Side-chain changes in a minibinder against a bacterial HPt domain

Target, a bacterial HPt domain-containing protein: MIMPGLDSVPAECRGVDFDKAALRLPAKVGALFLAAGEQRLRELDQAMAAGNAAAVMDAAHSLASLTGLLPVQALASYAREIYAAGEQGDLPSGGHAHERLSLVLGWIFEKLRSMGYEANAQ

Starting design, an 87-residue minibinder: SDEDVASFLAQVSEGDSDALSFLVAVFLESDDEDEIIDFIKDLIRRAKKNSKDSPYYRDRAKQLKKLLKLLEKRRDERRKKKKKKKK

The site was largely helical. On the target, Val29, Leu32, Phe33, Ala36, Leu66 and Leu69 formed a nonpolar surface, with a loop containing Arg24, Leu25 and Pro26 nearby. Arg40, His61, Ser62 and Ser65 offered polar groups, and the site extended to Pro71, Gln73 and Arg80. The binder met it mainly with its second, third and fourth helices.

All structures and binding outcomes described here were computed by a prediction model, not measured. Each mutant was made from the best design so far, called the template, and compared with it. Changed residues always belong to the binder, and their contact partners to the target.

1. The first mutant was L23Y/E35S. In the binder, Leu23 of helix 2 had rested on target Leu69, and Glu35 of helix 3 on target Pro26. The interface was predicted to bind far worse. No reliable arrangement of the complex emerged, so new contacts could not be read. Tyrosine may have been too bulky or polar beside Leu69, although serine also shortened the side chain that reached Pro26.

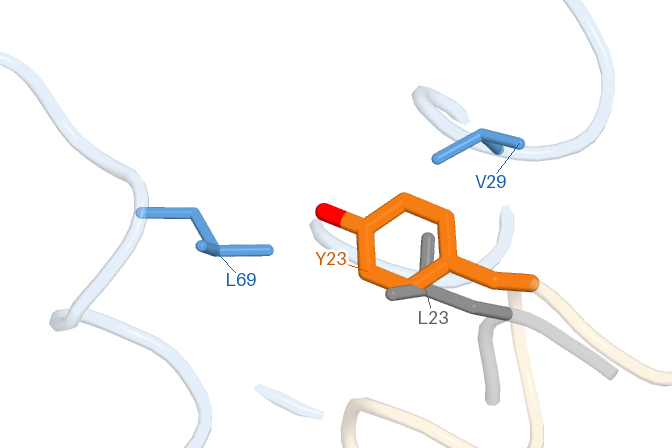
L23Y is shown with target Val29 and Leu69; in the close-ups the old side chain is gray, the new one orange and the target's residues blue. Throughout, dashed lines are the polar contacts of just the one model drawn; the discussion ignores those that don't recur across predictions.

2. D16E/L23Y paired the same tyrosine with a change at loop residue Asp16, which had only grazed target Ser65. The predicted effect was strongly unfavorable, and the binder's placement was again uncertain. Because both mutants shared L23Y, the tyrosine was the likelier cause, though it was never tested alone.

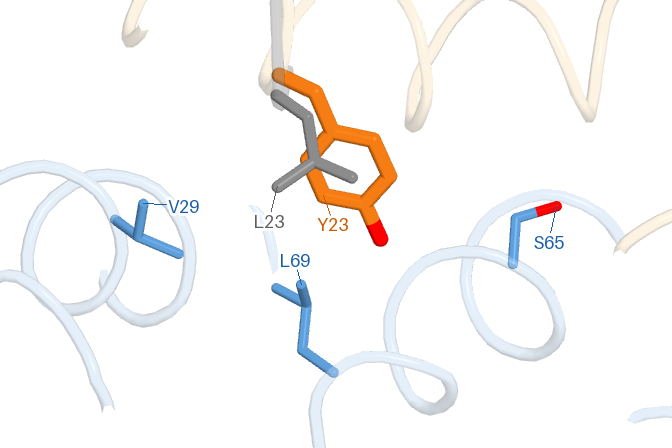
L23Y is shown with target Val29, Ser65 and Leu69.

3. S17A/A19P/R60F altered three residues near target Ser65. Ser17 had brushed it, Ala19 had hydrogen-bonded to it through the binder backbone while lying against it and Leu69, and Arg60 had bonded to its backbone and touched Gly68. Predicted affinity fell below the template's. Ala17 held no lasting contact, Pro19 kept only a nonbonded contact with Ser65, and Phe60 skimmed Ser65 and Gly68. Proline lacks a backbone NH and phenylalanine has no polar side-chain group, so the lost hydrogen bonds were a plausible cause.

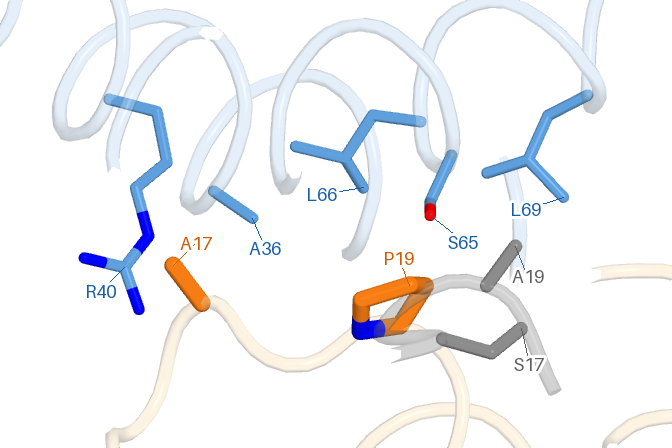
A19P and S17A are shown with target Ala36, Arg40, Ser65, Leu66 and Leu69.

4. In D18E/K87N, Asp18 of helix 2 had hydrogen-bonded to target Ser62, while the terminal Lys87 had made no regular contact. The changes were predicted to favor complex formation, and this mutant became the template. Glu18 kept the Ser62 bond, formed a salt bridge with target Arg40 and lay against Leu66. Asn87 stayed clear of the target, so the gain probably came from glutamate's extra methylene, which carried the negative charge within reach of Arg40.

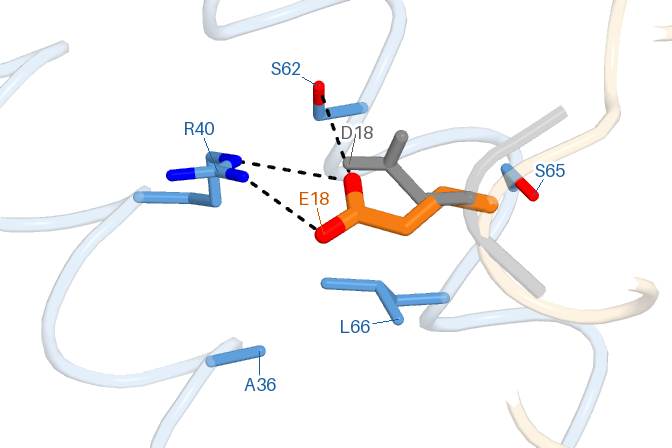
D18E is shown with target Ala36, Arg40, Ser62, Ser65 and Leu66.

5. F22D/F39H replaced two aromatic residues. Binder Phe22 now covered target Leu32, Ala36 and Leu66, and Phe39 of helix 3 covered Leu25, Pro26 and Val29. Predicted binding fell far short of the template's, and the complex could not be modelled with confidence. Burying a carboxylate or a polar ring against nonpolar side chains costs hydration with little in return, which likely explained the loss.

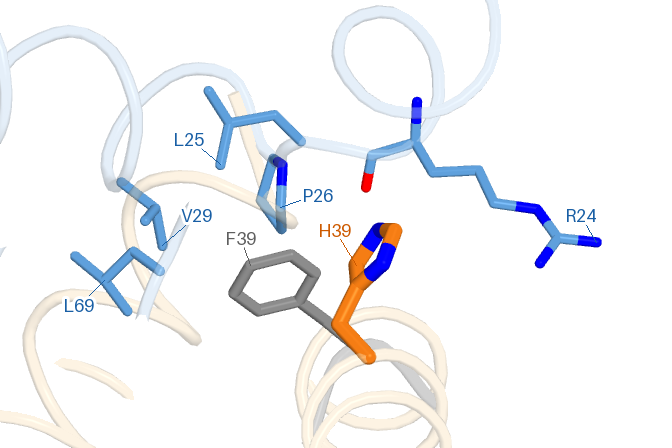
F39H, with the mutant laid onto the earlier design's pose, is shown with target Arg24, Leu25, Pro26, Val29 and Leu69.

6. E18F/F22A/V26Y changed the contact face of helix 2. Glu18 had engaged target Arg40, Ser62 and Leu66, Phe22 had filled the patch around Leu32, and Val26 had met Lys28 and Val29. The modelled interface bound far worse and had no dependable geometry. Removing the salt bridge, emptying the Phe22 site or crowding position 26 could each have contributed.

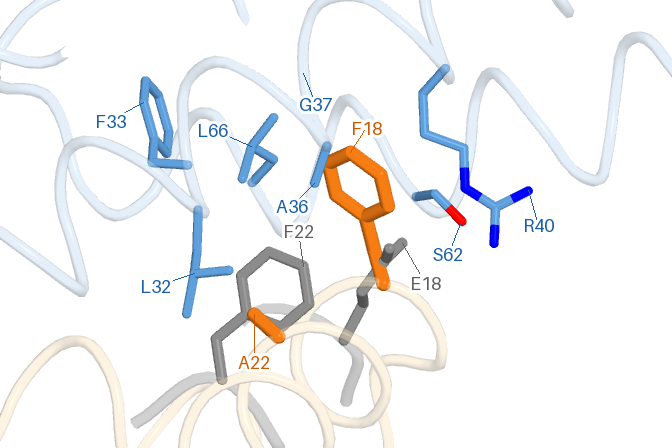
E18F and F22A are shown with target Leu32, Phe33, Ala36, Arg40, Ser62 and Leu66.

7. D16G/R60Q replaced Asp16, which in this template hydrogen-bonded to target Ser65 through both backbone and side chain, and Arg60 of helix 4, which bonded to the backbone of Ala64 and Ser65 and touched Gly68. The pair had essentially no predicted effect, and the template was kept. Gly16 made a backbone hydrogen bond to target His61, while Gln60 only just reached Gly68. Either the old bonds added little, or the new one offset their loss.

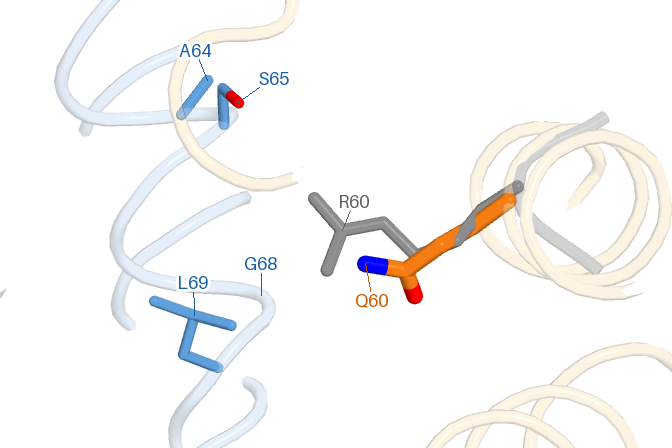
R60Q is shown with target Ala64, Ser65, Gly68 and Leu69.

8. In A19Y/R46Q, Ala19 had sat against target Leu69 with its backbone bonded to Ser65. Arg46 of helix 3 had bonded to the Leu69 backbone and lain along Pro71. Predicted affinity dropped sharply, and no trustworthy binding mode was found. A tyrosine ring probably could not fit where a methyl group had, and glutamine may have been too short to replace arginine.

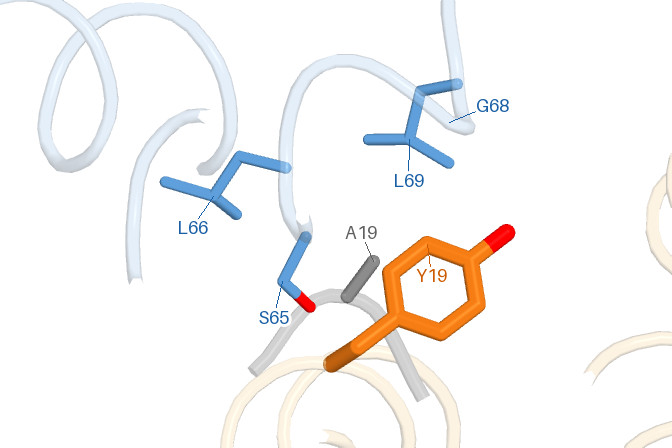
A19Y is shown with target Ser65, Leu66, Gly68 and Leu69.

9. D16L/E18Q removed two negative charges: Asp16 had bonded to target Ser65, and Glu18 to Arg40 and Ser62. The changes were predicted to disfavor complex formation. Leu16 made no stable contact, and Gln18 retained only its contact with Leu66. Since Asp16 had been replaced without net cost in mutant 7, the charge at position 18 was probably the more important loss.

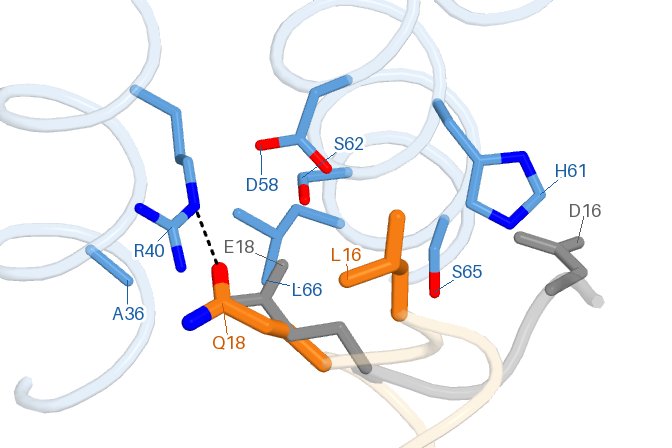
E18Q and D16L are shown with target Arg40, His61, Ser62, Ser65 and Leu66.

10. F22Y/I36L/F39L made three conservative changes. Phe22 had contacted target Leu32, Ala36 and Leu66, Ile36 had touched Pro26, and Phe39 had spanned Leu25, Pro26 and Val29. The mutant greatly underperformed the template in predicted binding, and its position on the target was unresolved. The nonpolar surface appeared to need a close fit as well as hydrophobicity, but no single change could be blamed.

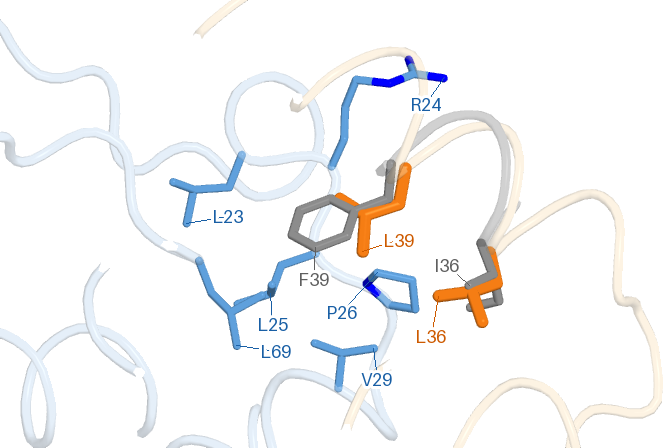
F39L and I36L are shown with target Leu23, Arg24, Leu25, Pro26, Val29 and Leu69.

11. Y56K/Y57F altered helix 4. Tyr56 had hydrogen-bonded to the backbone of target Ala64 and leaned on Ala76 and Arg80, and Tyr57 had touched Gln73. The interface was predicted to bind about as well as before, and the template was unchanged. Lys56 had no persistent partner, Phe57 grazed Arg80, and binder Glu14 gained a contact with target His61. This edge of the interface seemed to contribute little, unless the new contact compensated.

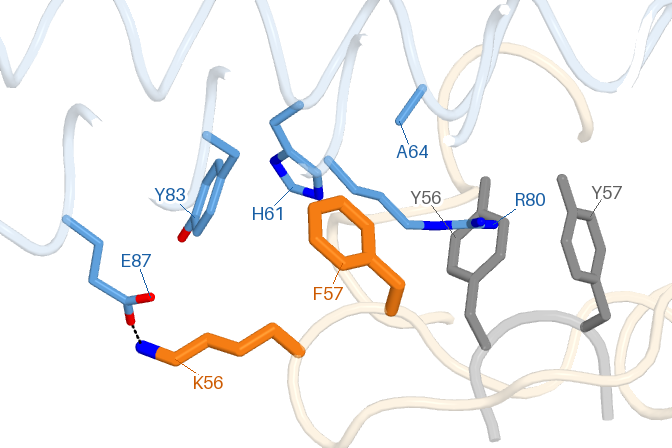
Y56K and Y57F, with the old binder laid onto the new pose, are shown with target His61, Ala64, Arg80, Tyr83 and Glu87.

12. In E29R/F39M, Glu29 had been in marginal contact with target Lys28, and Phe39 had lain over Leu25, Pro26 and Val29. The predicted result was very unfavorable. Arg29 made no lasting contact, while Met39 kept the ring's partners and added Leu69. Binder Ile36 lost target Pro26, and Asp16 gained a backbone bond to target His61. These contacts did not explain so large a drop, though a flexible methionine or a positive charge near Lys28 might have.

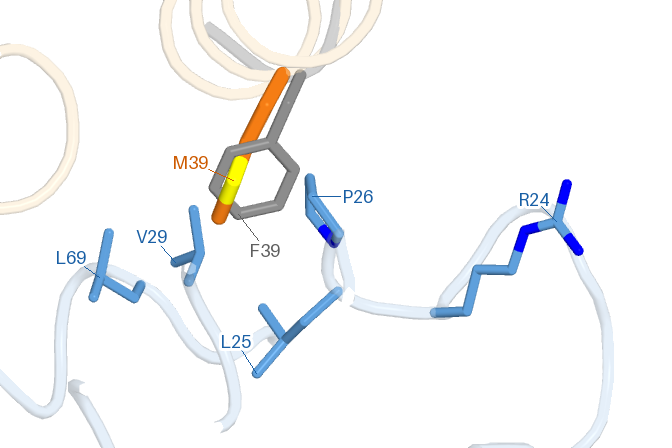
F39M is shown with target Arg24, Leu25, Pro26, Val29 and Leu69.

13. E18D/F39W/D42A shortened Glu18, the partner of target Arg40, enlarged Phe39 beside the Pro26 loop, and removed Asp42, which had formed a salt bridge with target Arg24. Predicted affinity was greatly diminished, with no credible docked structure. The starting design had bound with Asp18 in the model, so the bulky tryptophan or the loss of Asp42 probably added to the cost.

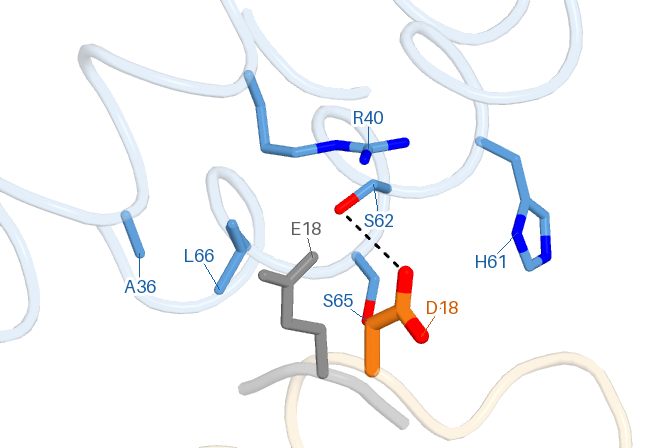
E18D is shown with target Arg40, His61, Ser62, Ser65 and Leu66.

14. E18K/A19V/F39Y reversed the charge facing target Arg40, enlarged Ala19 beside Ser65 and Leu69, and added a hydroxyl to the ring over Leu25, Pro26 and Val29. Complex formation was predicted to be less favorable. Lys18 bonded to Ser62 and paired with target Asp58, but lay close to the like-charged Arg40. Val19 touched only Ser65 and lost the backbone bond. Tyr39 kept the old contacts and also touched Leu69 and bonded to its backbone, while binder Asn50 lost target Gln73. Repulsion at position 18 and a poorer fit at 19 may have outweighed the new bonds.

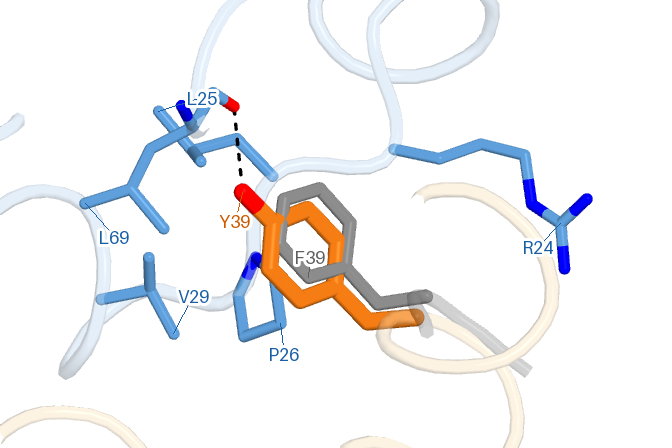
F39Y is shown with target Arg24, Leu25, Pro26, Val29 and Leu69.

15. G15K/D16G/S17D rewrote the end of helix 1 and the following loop. Gly15 had made a backbone bond to target His61, Asp16 had bonded to Ser65, and Ser17 had only brushed Ser65. Predicted binding far exceeded the template's, and this mutant took its place. Lys15 kept the His61 bond, Gly16 lightly touched His61 and Ser62, and Asp17 took over hydrogen bonding to Ser65. Binder Arg60 gained a bond to the Ser65 side chain, while Phe39 lost target Val29. Shifting the glycine and aspartate along by one position may have let the loop settle more comfortably, but the changes were not separated.

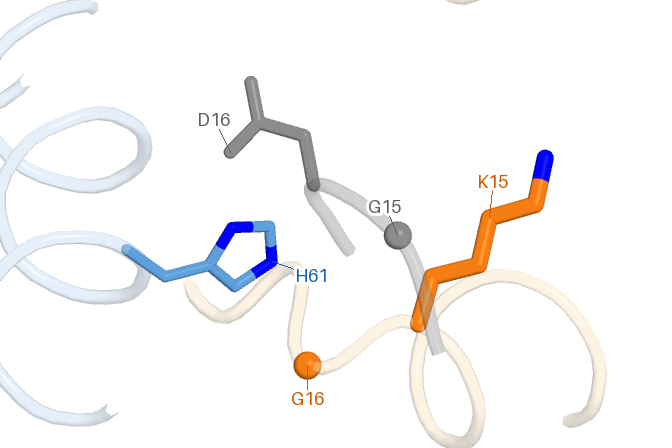
D16G and G15K, with the old binder laid onto the new pose, are shown with target His61.

16. In A19K/D38E, Ala19 had nestled against target Ser65 and Leu69, and Asp38 had scarcely reached Arg24. The interface was predicted to bind far worse. Lys19 kept alanine's contacts and added Gly68, while Glu38 had no regular partner. Binder Arg60 lost its Ser65 bond, although Gly16 and Glu29 gained backbone bonds to target His61 and Lys28, and Phe39 regained Val29. Lysine may have crowded a tight site and disturbed Arg60, consistent with the losses in every mutant that enlarged Ala19.

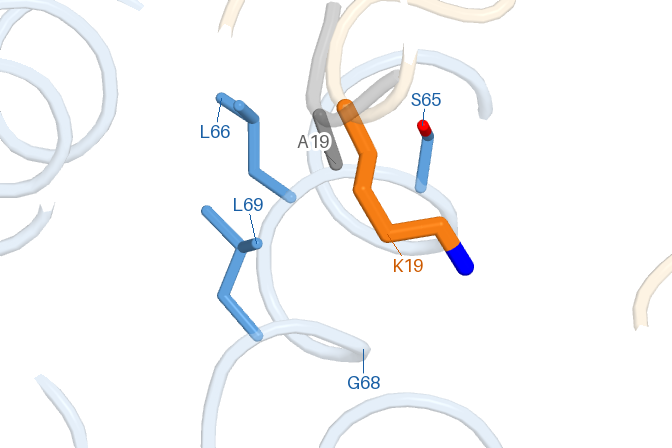
A19K is shown with target Ser65, Leu66, Gly68 and Leu69.

17. D17E/V26A/L43F changed Asp17, which had bonded to target Ser65, Val26, which had touched Lys28 and Val29, and Leu43, which had rested on Leu69. The prediction was strongly unfavorable. Glu17 kept the bond, Ala26 lost Val29, and Phe43 spread over Gly68 and Leu69. Binder Arg60 again lost its Ser65 bond. A gap at position 26, excess bulk at 43 or a shifted loop could have been responsible.

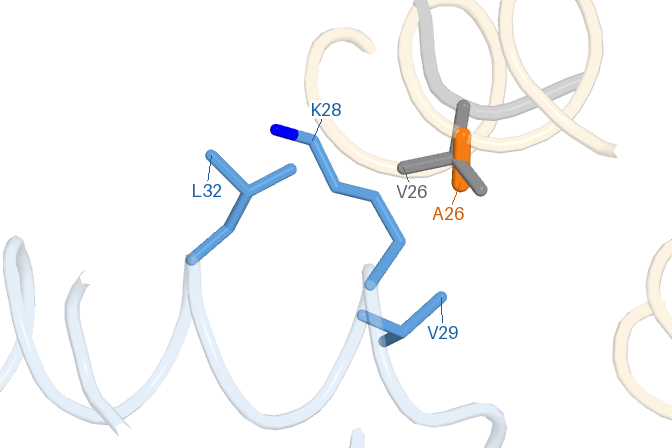
V26A is shown with target Lys28, Val29 and Leu32.

The best design was mutant 15, which carried G15K/D16G/S17D/D18E/K87N. Its interface was modelled with confidence, and it was predicted to bind far better than the starting design.

Final design: SDEDVASFLAQVSEKGDEALSFLVAVFLESDDEDEIIDFIKDLIRRAKKNSKDSPYYRDRAKQLKKLLKLLEKRRDERRKKKKKKKN

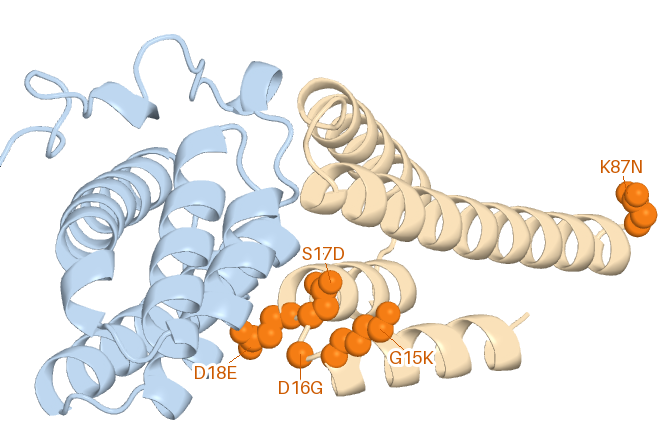
The whole final complex is shown with the target in pale blue, the binder in pale orange and the side chains that differ from the start as orange spheres.

The predictions favored a closely fitted nonpolar core: binder Phe22 on target Leu32, Ala36 and Leu66, Phe39 and Ile36 at the Pro26 loop, Leu23 and Leu43 on Leu69, and Val26 on Val29. Around it they favored a small residue at position 19, a glutamate at 18 long enough to reach target Arg40, and a Lys15-Gly16-Asp17 turn hydrogen-bonded to target His61 and Ser65. Binder Asp42 paired with target Arg24 and Arg46 bonded to the Leu69 backbone, whereas positions 56, 57 and 60 tolerated the changes in mutants 7 and 11. The predictions argued against enlarging Ala19, neutralizing or reversing the charge at 18, and altering the size or polarity of core residues. Because every mutant combined changes, these preferences were inferred from patterns rather than from isolated substitutions.